# Substitution by substitution: a nanobody against an ACT domain-containing protein

The target is an ACT domain-containing protein from Actinomycetota.

Target sequence: MHKDFVLIPDDQPGVMARLGEACGAADISIEGISAFTGQGKGVVHVLVPDAEHALTVLEDAGLDVRAARDVVVVDIADRPGAMGEICRKIADAGINIEQAYLATGGRMVMVVDKVVEARELVGGTD

Starting nanobody, numbered sequentially rather than by an antibody scheme: QVQLVESGGGLVQAGGSLRLSCAASGSNSIFLTMGWYRQAPGKQRELVAAITYRGITNYADSVKGRFTLSRDNAKNTVYLQMNSLKPEDTAVYYCNVNIEVEYWGQGTQVTVSS

The two are predicted to dock like this:
Amino acid sequence: MHKDFVLIPDDQPGVMARLGEACGAADISIEGISAFTGQGKGVVHVLVPDAEHALTVLEDAGLDVRAARDVVVVDIADRPGAMGEICRKIADAGINIEQAYLATGGRMVMVVDKVVEARELVGGTD
Amino acid sequence: QVQLVESGGGLVQAGGSLRLSCAASGSNSIFLTMGWYRQAPGKQRELVAAITYRGITNYADSVKGRFTLSRDNAKNTVYLQMNSLKPEDTAVYYCNVNIEVEYWGQGTQVTVSS
Repeated sequence: MHKDFVLIPDDQPGVMARLGEACGAADISIEGISAFTGQGKGVVHVLVPDAEHALTVLEDAGLDVRAARDVVVVDIADRPGAMGEICRKIADAGINIEQAYLATGGRMVMVVDKVVEARELVGGTD
Repeated sequence: QVQLVESGGGLVQAGGSLRLSCAASGSNSIFLTMGWYRQAPGKQRELVAAITYRGITNYADSVKGRFTLSRDNAKNTVYLQMNSLKPEDTAVYYCNVNIEVEYWGQGTQVTVSS
């Protein structure tokens, strides 16, 4: 079971290092990540397995975990147009993508408003 | 989108108790840090208490020892038990979830008579 963890760190050096070090020390693989800053805050999304364990590790490391969200994880072909094909199916079904990023192993991660429907539509997993 | 539904407010005598509830729905989020804020007439909204998914709590100094925040993760619901209420606790109490954006409930009025 994978989750998308949402962290809202202060916009300071070392946040990503601390995240990676805490997960590494606990043998938790960060399988995907998306991060940006704005208005003095960072917004970090990480794809991790074993959400209950990961939550404990991150909170104990002093990281501000705001949410863990259900995901759709889908294999995507490494070719032009592959992402568009998947995302067009999602759009045509009237499903809103709230977060999207690439993950290791040729995968895409989506956080959507209709998770079960989206997984069935694109052959995704959790 | 997260929707927050508050309940449990009302009128109570000083020294009395109330229990507020806030249920979160309409989101695929399983782990939410949730909190309660309050706003008295003519004052700024202030934090009362916050709780993480694991149950780690943080309280404003003015309510420590009197208020207890707890959660039921199966229901995505937090409960604010307010004991030994004082007239100074009179306010609209708002449930809050702060992820990338803030989500607020409609507010529930708590009135403590002397």

Every structure and binding outcome below is a computer prediction, not a measurement.

## Round 1: T52W+E100Q

Is the T52W+E100Q variant expected to keep, gain or lose binding?

Prediction: Likely to lose binding, so the starting design remains the incumbent, the best so far.

In the binder's CDR3 loop, Glu100 rests against the target's Val6, hydrogen-bonds to its His45 and forms a salt bridge with its Arg69. Thr52, in CDR2, only grazes target Glu59. With both replaced, the model cannot place the binder reliably. Glutamine removes a charge and tryptophan adds bulk, and either could be responsible.

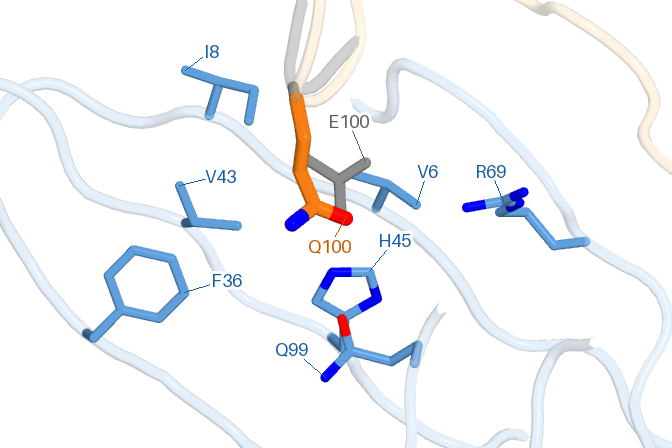
E100Q, with the old side chain in gray, the new one in orange, and target residues including Val6, His45 and Arg69 in blue. Here and below, any dashes link polar atoms that lie close in one sampled model; the text goes by what most predictions agree on, which may be fewer bonds.

## Round 2: N28Y+T33N

Does N28Y+T33N strengthen or weaken the complex?

Prediction: Strengthens it greatly, and both substitutions carry forward.

In CDR1, Asn28 contacts target Asp70, Val112 and Val115, whereas Tyr28 lies along target Ala67, Ala68 and Arg69. Binder Thr33 hydrogen-bonds to the target backbone at Val65 and Arg66, while its replacement has no lasting partner.

The binder shifts: its Phe31 loses packing, and its Ser29 gains hydrogen bonds to target Lys3, Ala68 and Asp70. The loop may have found a better alignment along the target strand, though neither substitution can take sole credit.

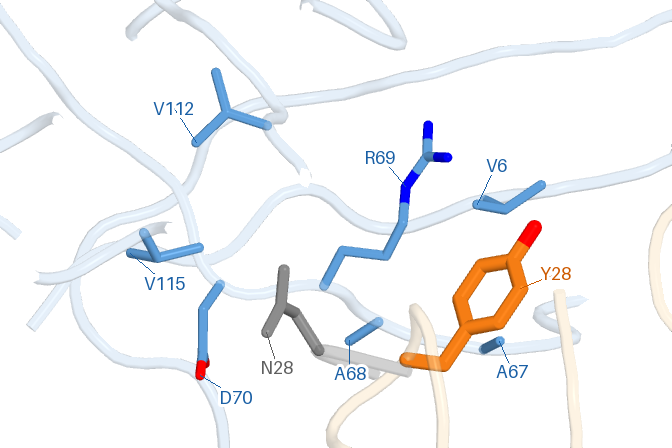
N28Y, with target residues including Ala67, Ala68, Arg69, Asp70 and Val115.

## Round 3: Y28D+L32R

Is the interaction likely to be reinforced by Y28D+L32R?

Prediction: No, likely undermined. The incumbent stays.

Binder Leu32 nestles among target Leu55, Glu59, Val65, Arg66 and Ala67. Arginine gives up much of that contact for a salt bridge to Glu59. Meanwhile, binder Asp28 loses the tyrosine's packing and brings a negative charge near target Asp70, a plausible source of repulsion. The binder moves, and its Ser29 loses its hydrogen bonds.

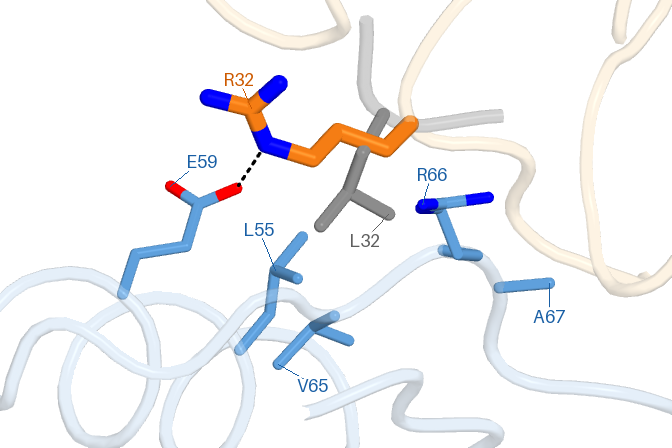
L32R, with target Leu55, Glu59, Val65, Arg66 and Ala67.

## Round 4: L32R

Would the L32R variant bind less well than the incumbent?

Prediction: Yes, less well, and it is set aside.

Binder Arg32 keeps the backbone hydrogen bond to target Arg66 and forms salt bridges with target Glu59 and Asp64. Those evidently do not compensate for losing leucine. Perhaps stripping water from a charged side chain costs too much on this partly hydrophobic surface.

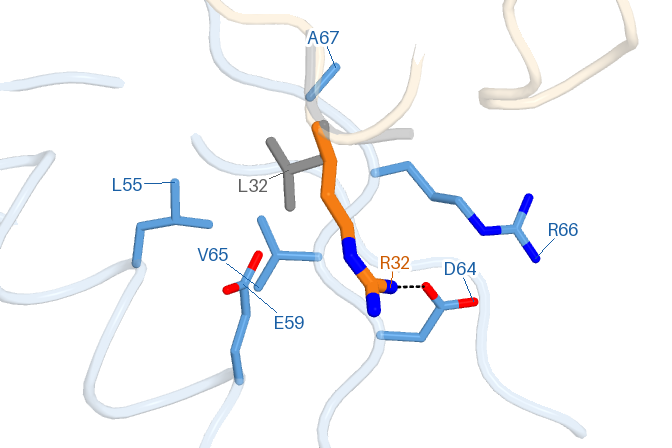
L32R, with target residues including Glu59, Asp64, Val65 and Arg66.

## Round 5: Y28D+I30F

Should we expect Y28D+I30F to keep, gain or lose binding?

Prediction: Likely to lose a great deal. The incumbent holds.

Binder Ile30 touches target Lys3 and Ala68 and pairs with the latter's backbone. Phenylalanine loses that bond and only skims the strand, possibly because its ring fits poorly. Binder Asp28 contacts target Val115 instead of the strand, and binder Ser29 loses its bonds to target Ala68 and Asp70. Either substitution could be loosening CDR1.

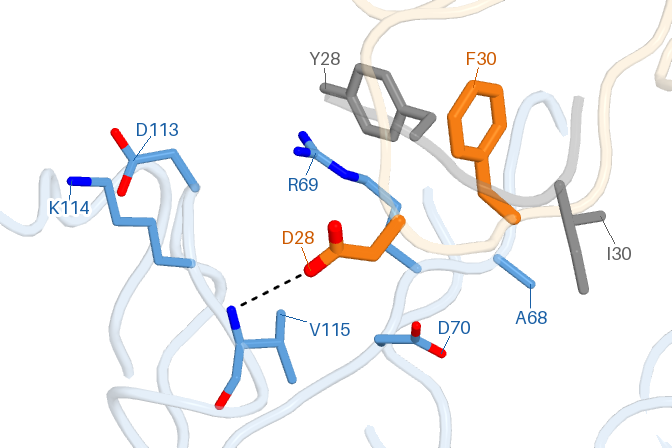
Y28D+I30F, with the old binder laid onto the new pose, near target Ala68, Arg69, Asp70 and Val115.

## Round 6: R54N+I99M

Does R54N+I99M make the complex stronger or weaker?

Prediction: Much weaker, so neither substitution is kept.

In the incumbent, Arg54 forms a salt bridge with target Asp60. Binder Ile99 sits against target Arg66 and Ala67, with a backbone hydrogen bond to Arg66. The variant has no dependable modelled arrangement, so the effect of the lost charge cannot be separated here from that of the reshaped hydrophobic side chain.

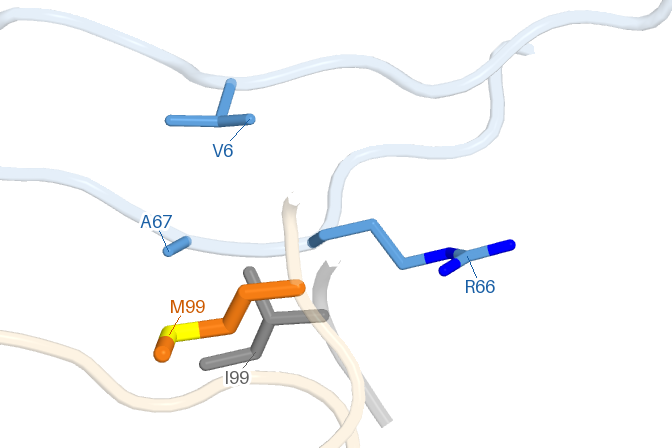
I99M, with target Val6, Arg66 and Ala67.

## Round 7: S29Q

Is S29Q likely to reinforce the interaction?

Prediction: Yes, likely reinforced. This variant becomes the incumbent.

Binder Gln29 preserves the backbone pairing with target Ala68. It trades serine's hydrogen bonds to target Lys3 and Asp70 for a bond to the Asp70 backbone and packing against that residue, probably helped by its longer reach. Elsewhere, binder Ser27, Tyr53 and Arg54 gain contacts, while Tyr28 and Leu32 give up some packing.

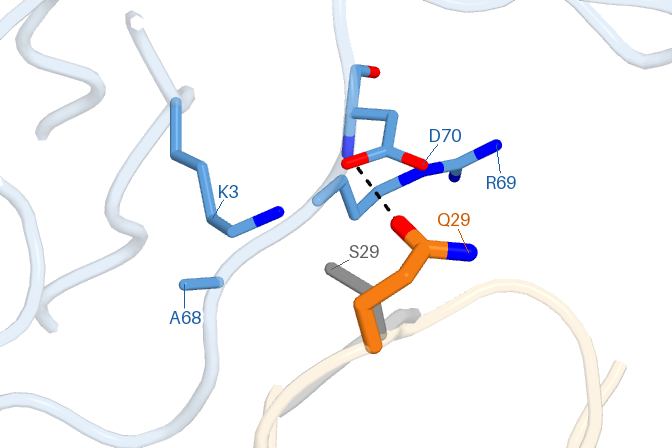
S29Q, with target Lys3, Ala68, Arg69 and Asp70.

## Round 8: Y28D+I99V

Would Y28D+I99V bind less well than the incumbent?

Prediction: Yes, far less well, and the pair is dropped.

Binder Tyr28 and Ile99 both lean on target Ala67, and on its neighbors Arg69 and Arg66 respectively. With smaller side chains at both positions, the model finds no convincing complex. Every variant carrying Y28D has fared worse, which casts suspicion on aspartate, but it has always had a companion substitution.

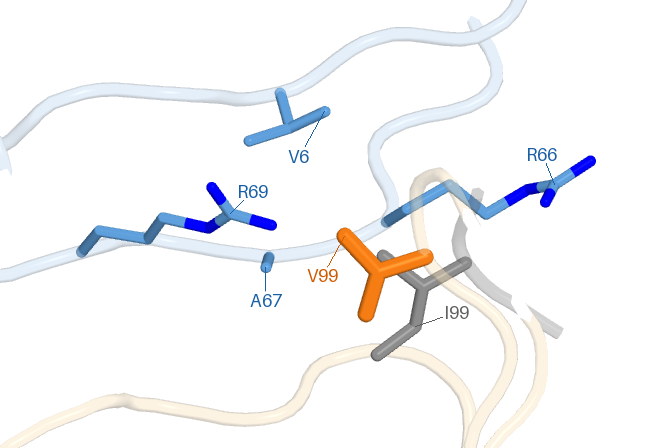
I99V, with target Val6, Arg66, Ala67 and Arg69.

## Round 9: I30T+N33M

Is binding expected to hold, rise or fall with I30T+N33M?

Prediction: Likely to fall sharply. The incumbent is unchanged.

Binder Thr30 retains isoleucine's contacts with target Leu55 and Ala68, including the backbone bond, but no longer reaches target Lys3. Binder Asn33 only brushes target Glu59, and methionine finds no stable partner. Threonine's hydroxyl may be unwelcome among nonpolar neighbors, but these modest contact changes do not explain so large a drop.

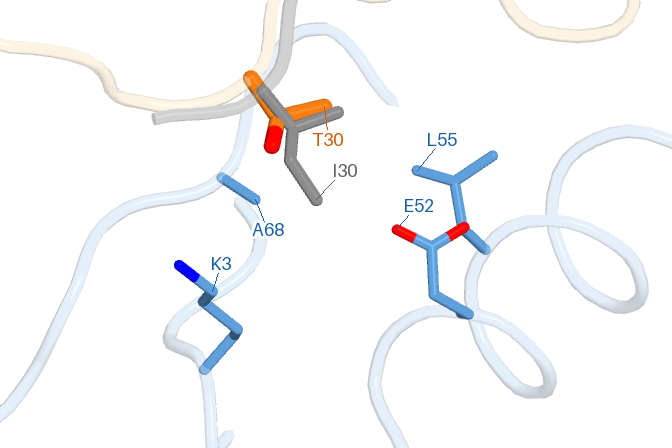
I30T, with target Lys3, Glu52, Leu55 and Ala68.

## Round 10: I99M

Does I99M alone strengthen or weaken the complex?

Prediction: Weakens it severely, so Ile99 stays.

Binder Ile99 fits against target Arg66 and Ala67, and with methionine there the binder's placement becomes uncertain. This substitution is therefore enough for a large predicted loss without R54N, its partner in round 6. Both side chains are hydrophobic, which suggests that isoleucine's particular shape matters.

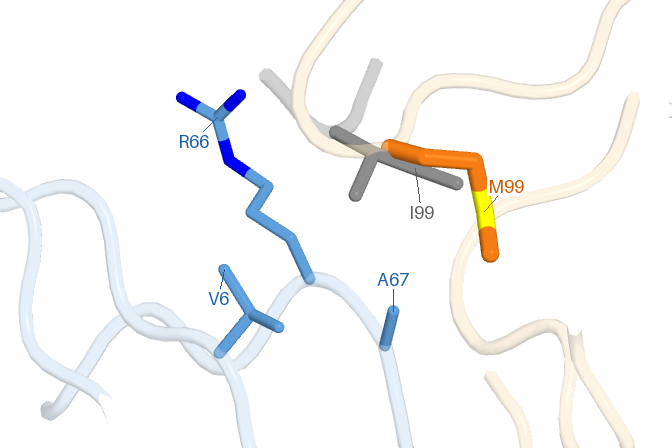
I99M, beside target Val6, Arg66 and Ala67.

## Round 11: L32V+N98D

Is the interaction likely to be reinforced by L32V+N98D?

Prediction: Yes, likely reinforced, and both substitutions join the incumbent.

Binder Asn98 hardly reaches target Arg66, whereas negatively charged Asp98 forms a salt bridge with it. Binder Val32 covers less surface than leucine but retains contact with target Val65 and Arg66, including the backbone bond. Binder Arg54 also gains a salt bridge to target Glu59. Better charge pairing is an appealing explanation, though the compact valine may contribute too.

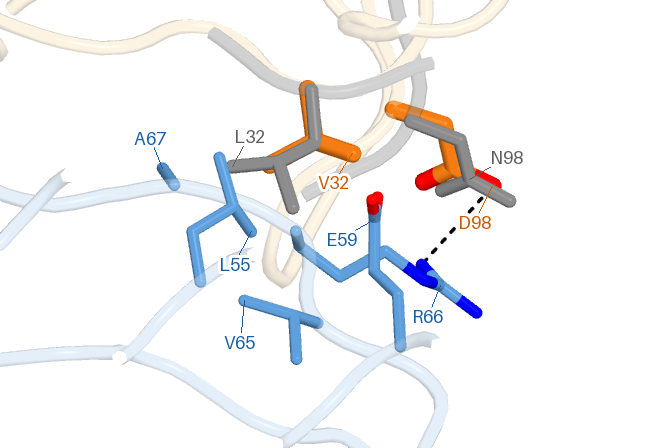
L32V+N98D, with target residues including Glu59, Val65 and Arg66.

## Round 12: I30T+V32N

Would the I30T+V32N variant bind less well than the incumbent?

Prediction: Yes, much less well. Neither substitution carries forward.

Both binder positions keep their backbone bonds, and Asn32 adds hydrogen bonds to target Glu59 and Val65. However, binder Tyr53 lets go of target Glu52, and binder Gln29 of target Arg69. As in round 9, polar replacements for nonpolar CDR1 side chains accompany a large predicted loss, perhaps because they give up favorable contact with water.

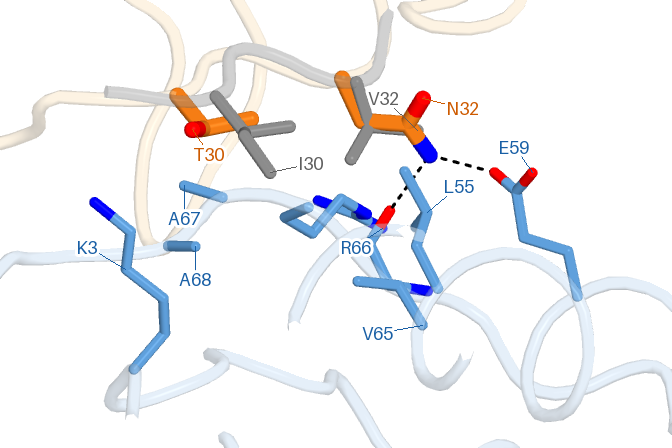
I30T+V32N, with target residues including Leu55, Glu59, Val65, Arg66 and Ala68.

## Round 13: S27M

Is the S27M variant expected to keep, gain or lose binding?

Prediction: Likely to lose binding, so serine remains.

Binder Ser27 makes only glancing contact with target Arg69. Methionine lies against that arginine and adds a backbone hydrogen bond. Yet binder Gln29 loses its own contact with Arg69, and binder Glu100 comes away from target Val6 and Val43. The local gain seems to be outweighed by losses elsewhere.

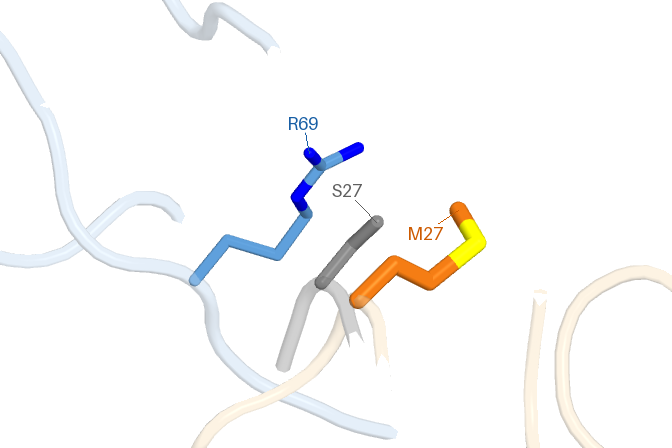
S27M, with target Arg69.

## Round 14: N33P+R54S

Does N33P+R54S strengthen or weaken the complex?

Prediction: Weakens it, and the incumbent stands.

Binder Arg54 forms salt bridges with target Glu59 and Asp60, which short, neutral serine cannot replace. Binder Pro33 has no persistent contact, where asparagine lightly touches target Val65 and Arg66. The binder shifts, and its Gln29 loses hold of target Arg69 and Asp70. The missing charge, proline's backbone constraint or both could be to blame.

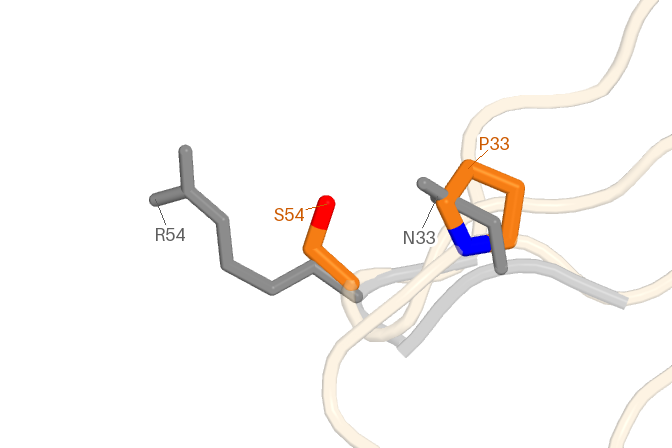
N33P+R54S, with the old binder laid onto the new pose and no target residue close enough to draw.

## Round 15: V32Y+D98E

Is V32Y+D98E likely to reinforce the interaction?

Prediction: No, likely undermined by a wide margin. The pair is discarded.

Binder Tyr32 keeps valine's contacts, extends to target Leu55 and hydrogen-bonds to target Glu59. Binder Glu98 preserves the salt bridge to target Arg66. Elsewhere, binder Tyr53 and Glu100 lose some packing. The larger side chains may crowd the area around Arg66, but the contacts alone do not account for the size of the loss.

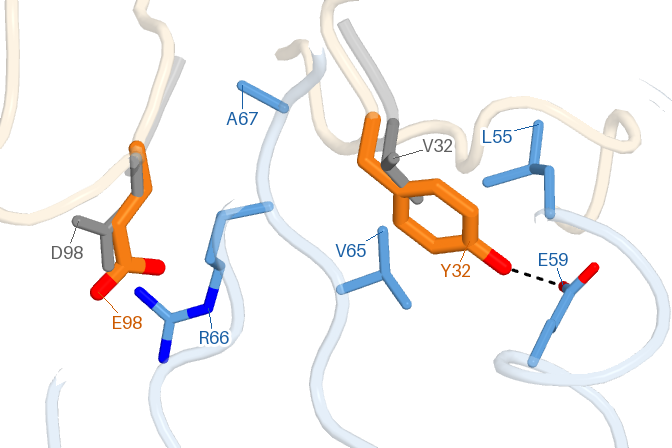
V32Y+D98E, with target residues including Leu55, Glu59 and Arg66.

## Round 16: S27T+Y53S

Would S27T+Y53S bind less well than the incumbent?

Prediction: No, about as well. The incumbent keeps its place.

Binder Tyr53 rests on target Glu52 and Leu55 and hydrogen-bonds to the former. Serine bonds to target Glu59 instead, while binder Arg54 gains a bond to the backbone of target Thr56. Binder Thr27, like the serine it replaces, stays on the fringe. The exchanges appear to balance.

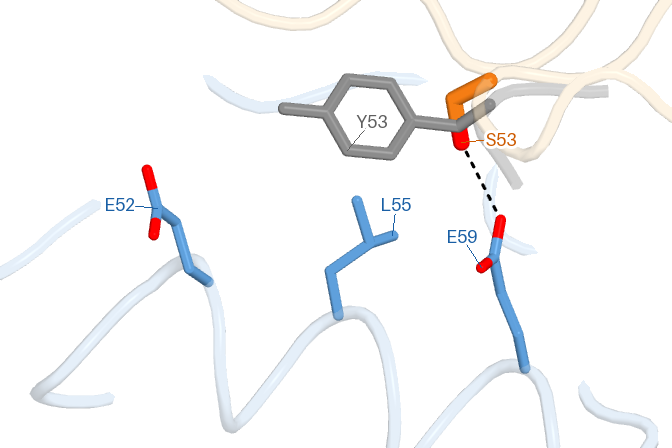
Y53S, with target Glu52, Leu55 and Glu59.

## Round 17: Y53N

Should we expect Y53N to keep, gain or lose binding?

Prediction: Likely to keep it, without displacing the incumbent.

Binder Asn53 still touches target Leu55 but gives up tyrosine's contacts with target Glu52. Together with round 16, this suggests that an aromatic ring is dispensable against this part of the target helix.

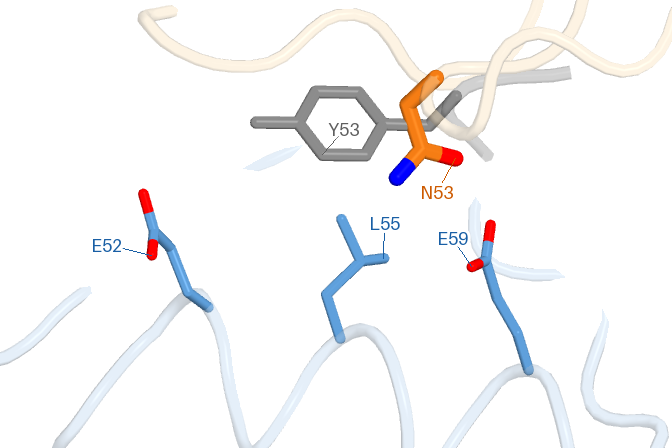
Y53N, with target Glu52, Leu55 and Glu59.

## Round 18: F31I

Does F31I make the complex stronger or weaker?

Prediction: Stronger, and the variant takes over as the incumbent.

Binder position 31 makes only marginal contact with target Arg66, whether it holds phenylalanine or isoleucine. The new interaction lies elsewhere, in a hydrogen bond from binder Ser27 to target Arg69. The smaller, branched side chain may help CDR1 settle, but its own contacts do not explain the gain.

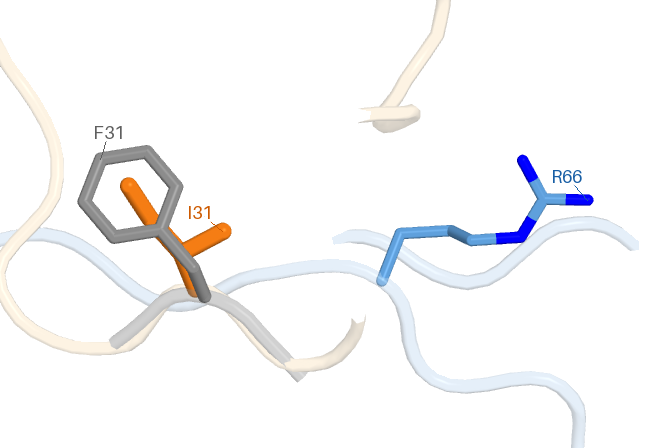
F31I, with target Arg66.

## Round 19: N33R

Is the interaction likely to be reinforced by N33R?

Prediction: No, likely left as is. Asparagine is retained.

Binder Asn33 grazes target Val65 and Arg66, and arginine merely brushes the latter. The added positive charge forms no salt bridge, consistent with a side chain that does little at the interface in this arrangement.

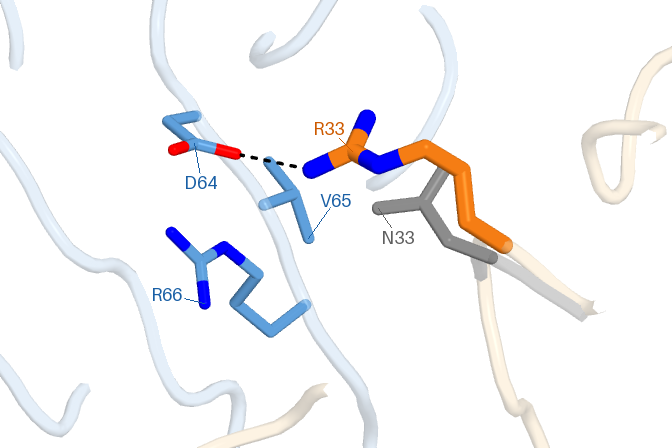
N33R, with target Asp64, Val65 and Arg66.

## The overall best: N28Y+S29Q+F31I+L32V+T33N+N98D

The round 18 design is the overall best, combining the substitutions from rounds 2, 7, 11 and 18. It is predicted to bind far better than the starting nanobody, and its interface is modelled with confidence.

Final sequence: QVQLVESGGGLVQAGGSLRLSCAASGSYQIIVNMGWYRQAPGKQRELVAAITYRGITNYADSVKGRFTLSRDNAKNTVYLQMNSLKPEDTAVYYCNVDIEVEYWGQGTQVTVSS

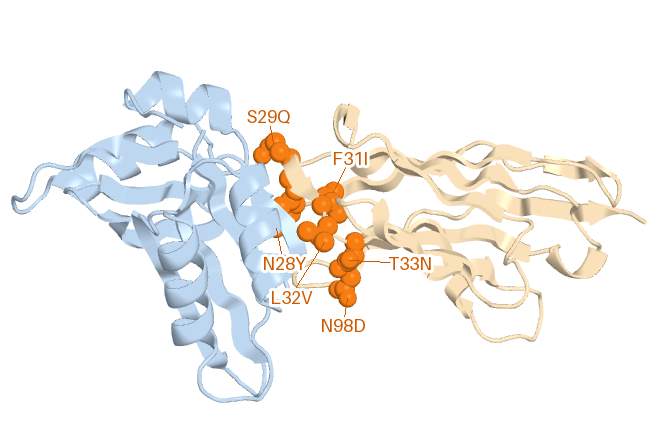
The whole final complex, with the target in pale blue, the binder in pale orange and side chains that differ from the start as orange spheres.

## What this target wants from a binder

The predictions favor a CDR1 that pairs with the target strand running from Arg66 to Arg69. The backbones of binder Gln29 and Ile30 bond to target Ala68, and that of Val32 to target Arg66. The favored side chains are an aromatic tyrosine at 28 to cover target Ala67 and Arg69, glutamine at 29 to reach target Asp70, and compact, branched, nonpolar residues at 30 through 32. Only the gains from S29Q and F31I are isolated; the others come in pairs.

In CDR3, the predictions favor Asp98 opposite target Arg66, Ile99 against target Arg66 and Ala67, and Glu100 beside target Val6, Val43 and His45. In CDR2, they favor a positive Arg54 facing Glu59 and Asp60 on the target helix. Binder position 53 accepts smaller polar residues, and position 33 tolerates arginine.

The predictions argue against methionine at binder positions 27 and 99, and arginine at 32. On the less direct evidence of paired substitutions, they also disfavor aspartate at 28, polar or aromatic replacements at 30 and 32, and removing the charge at 54 or 100. Several variants add a salt bridge or hydrogen bond and are still predicted to bind worse, so a new contact appears worthwhile only when the rest of the interface can accommodate it.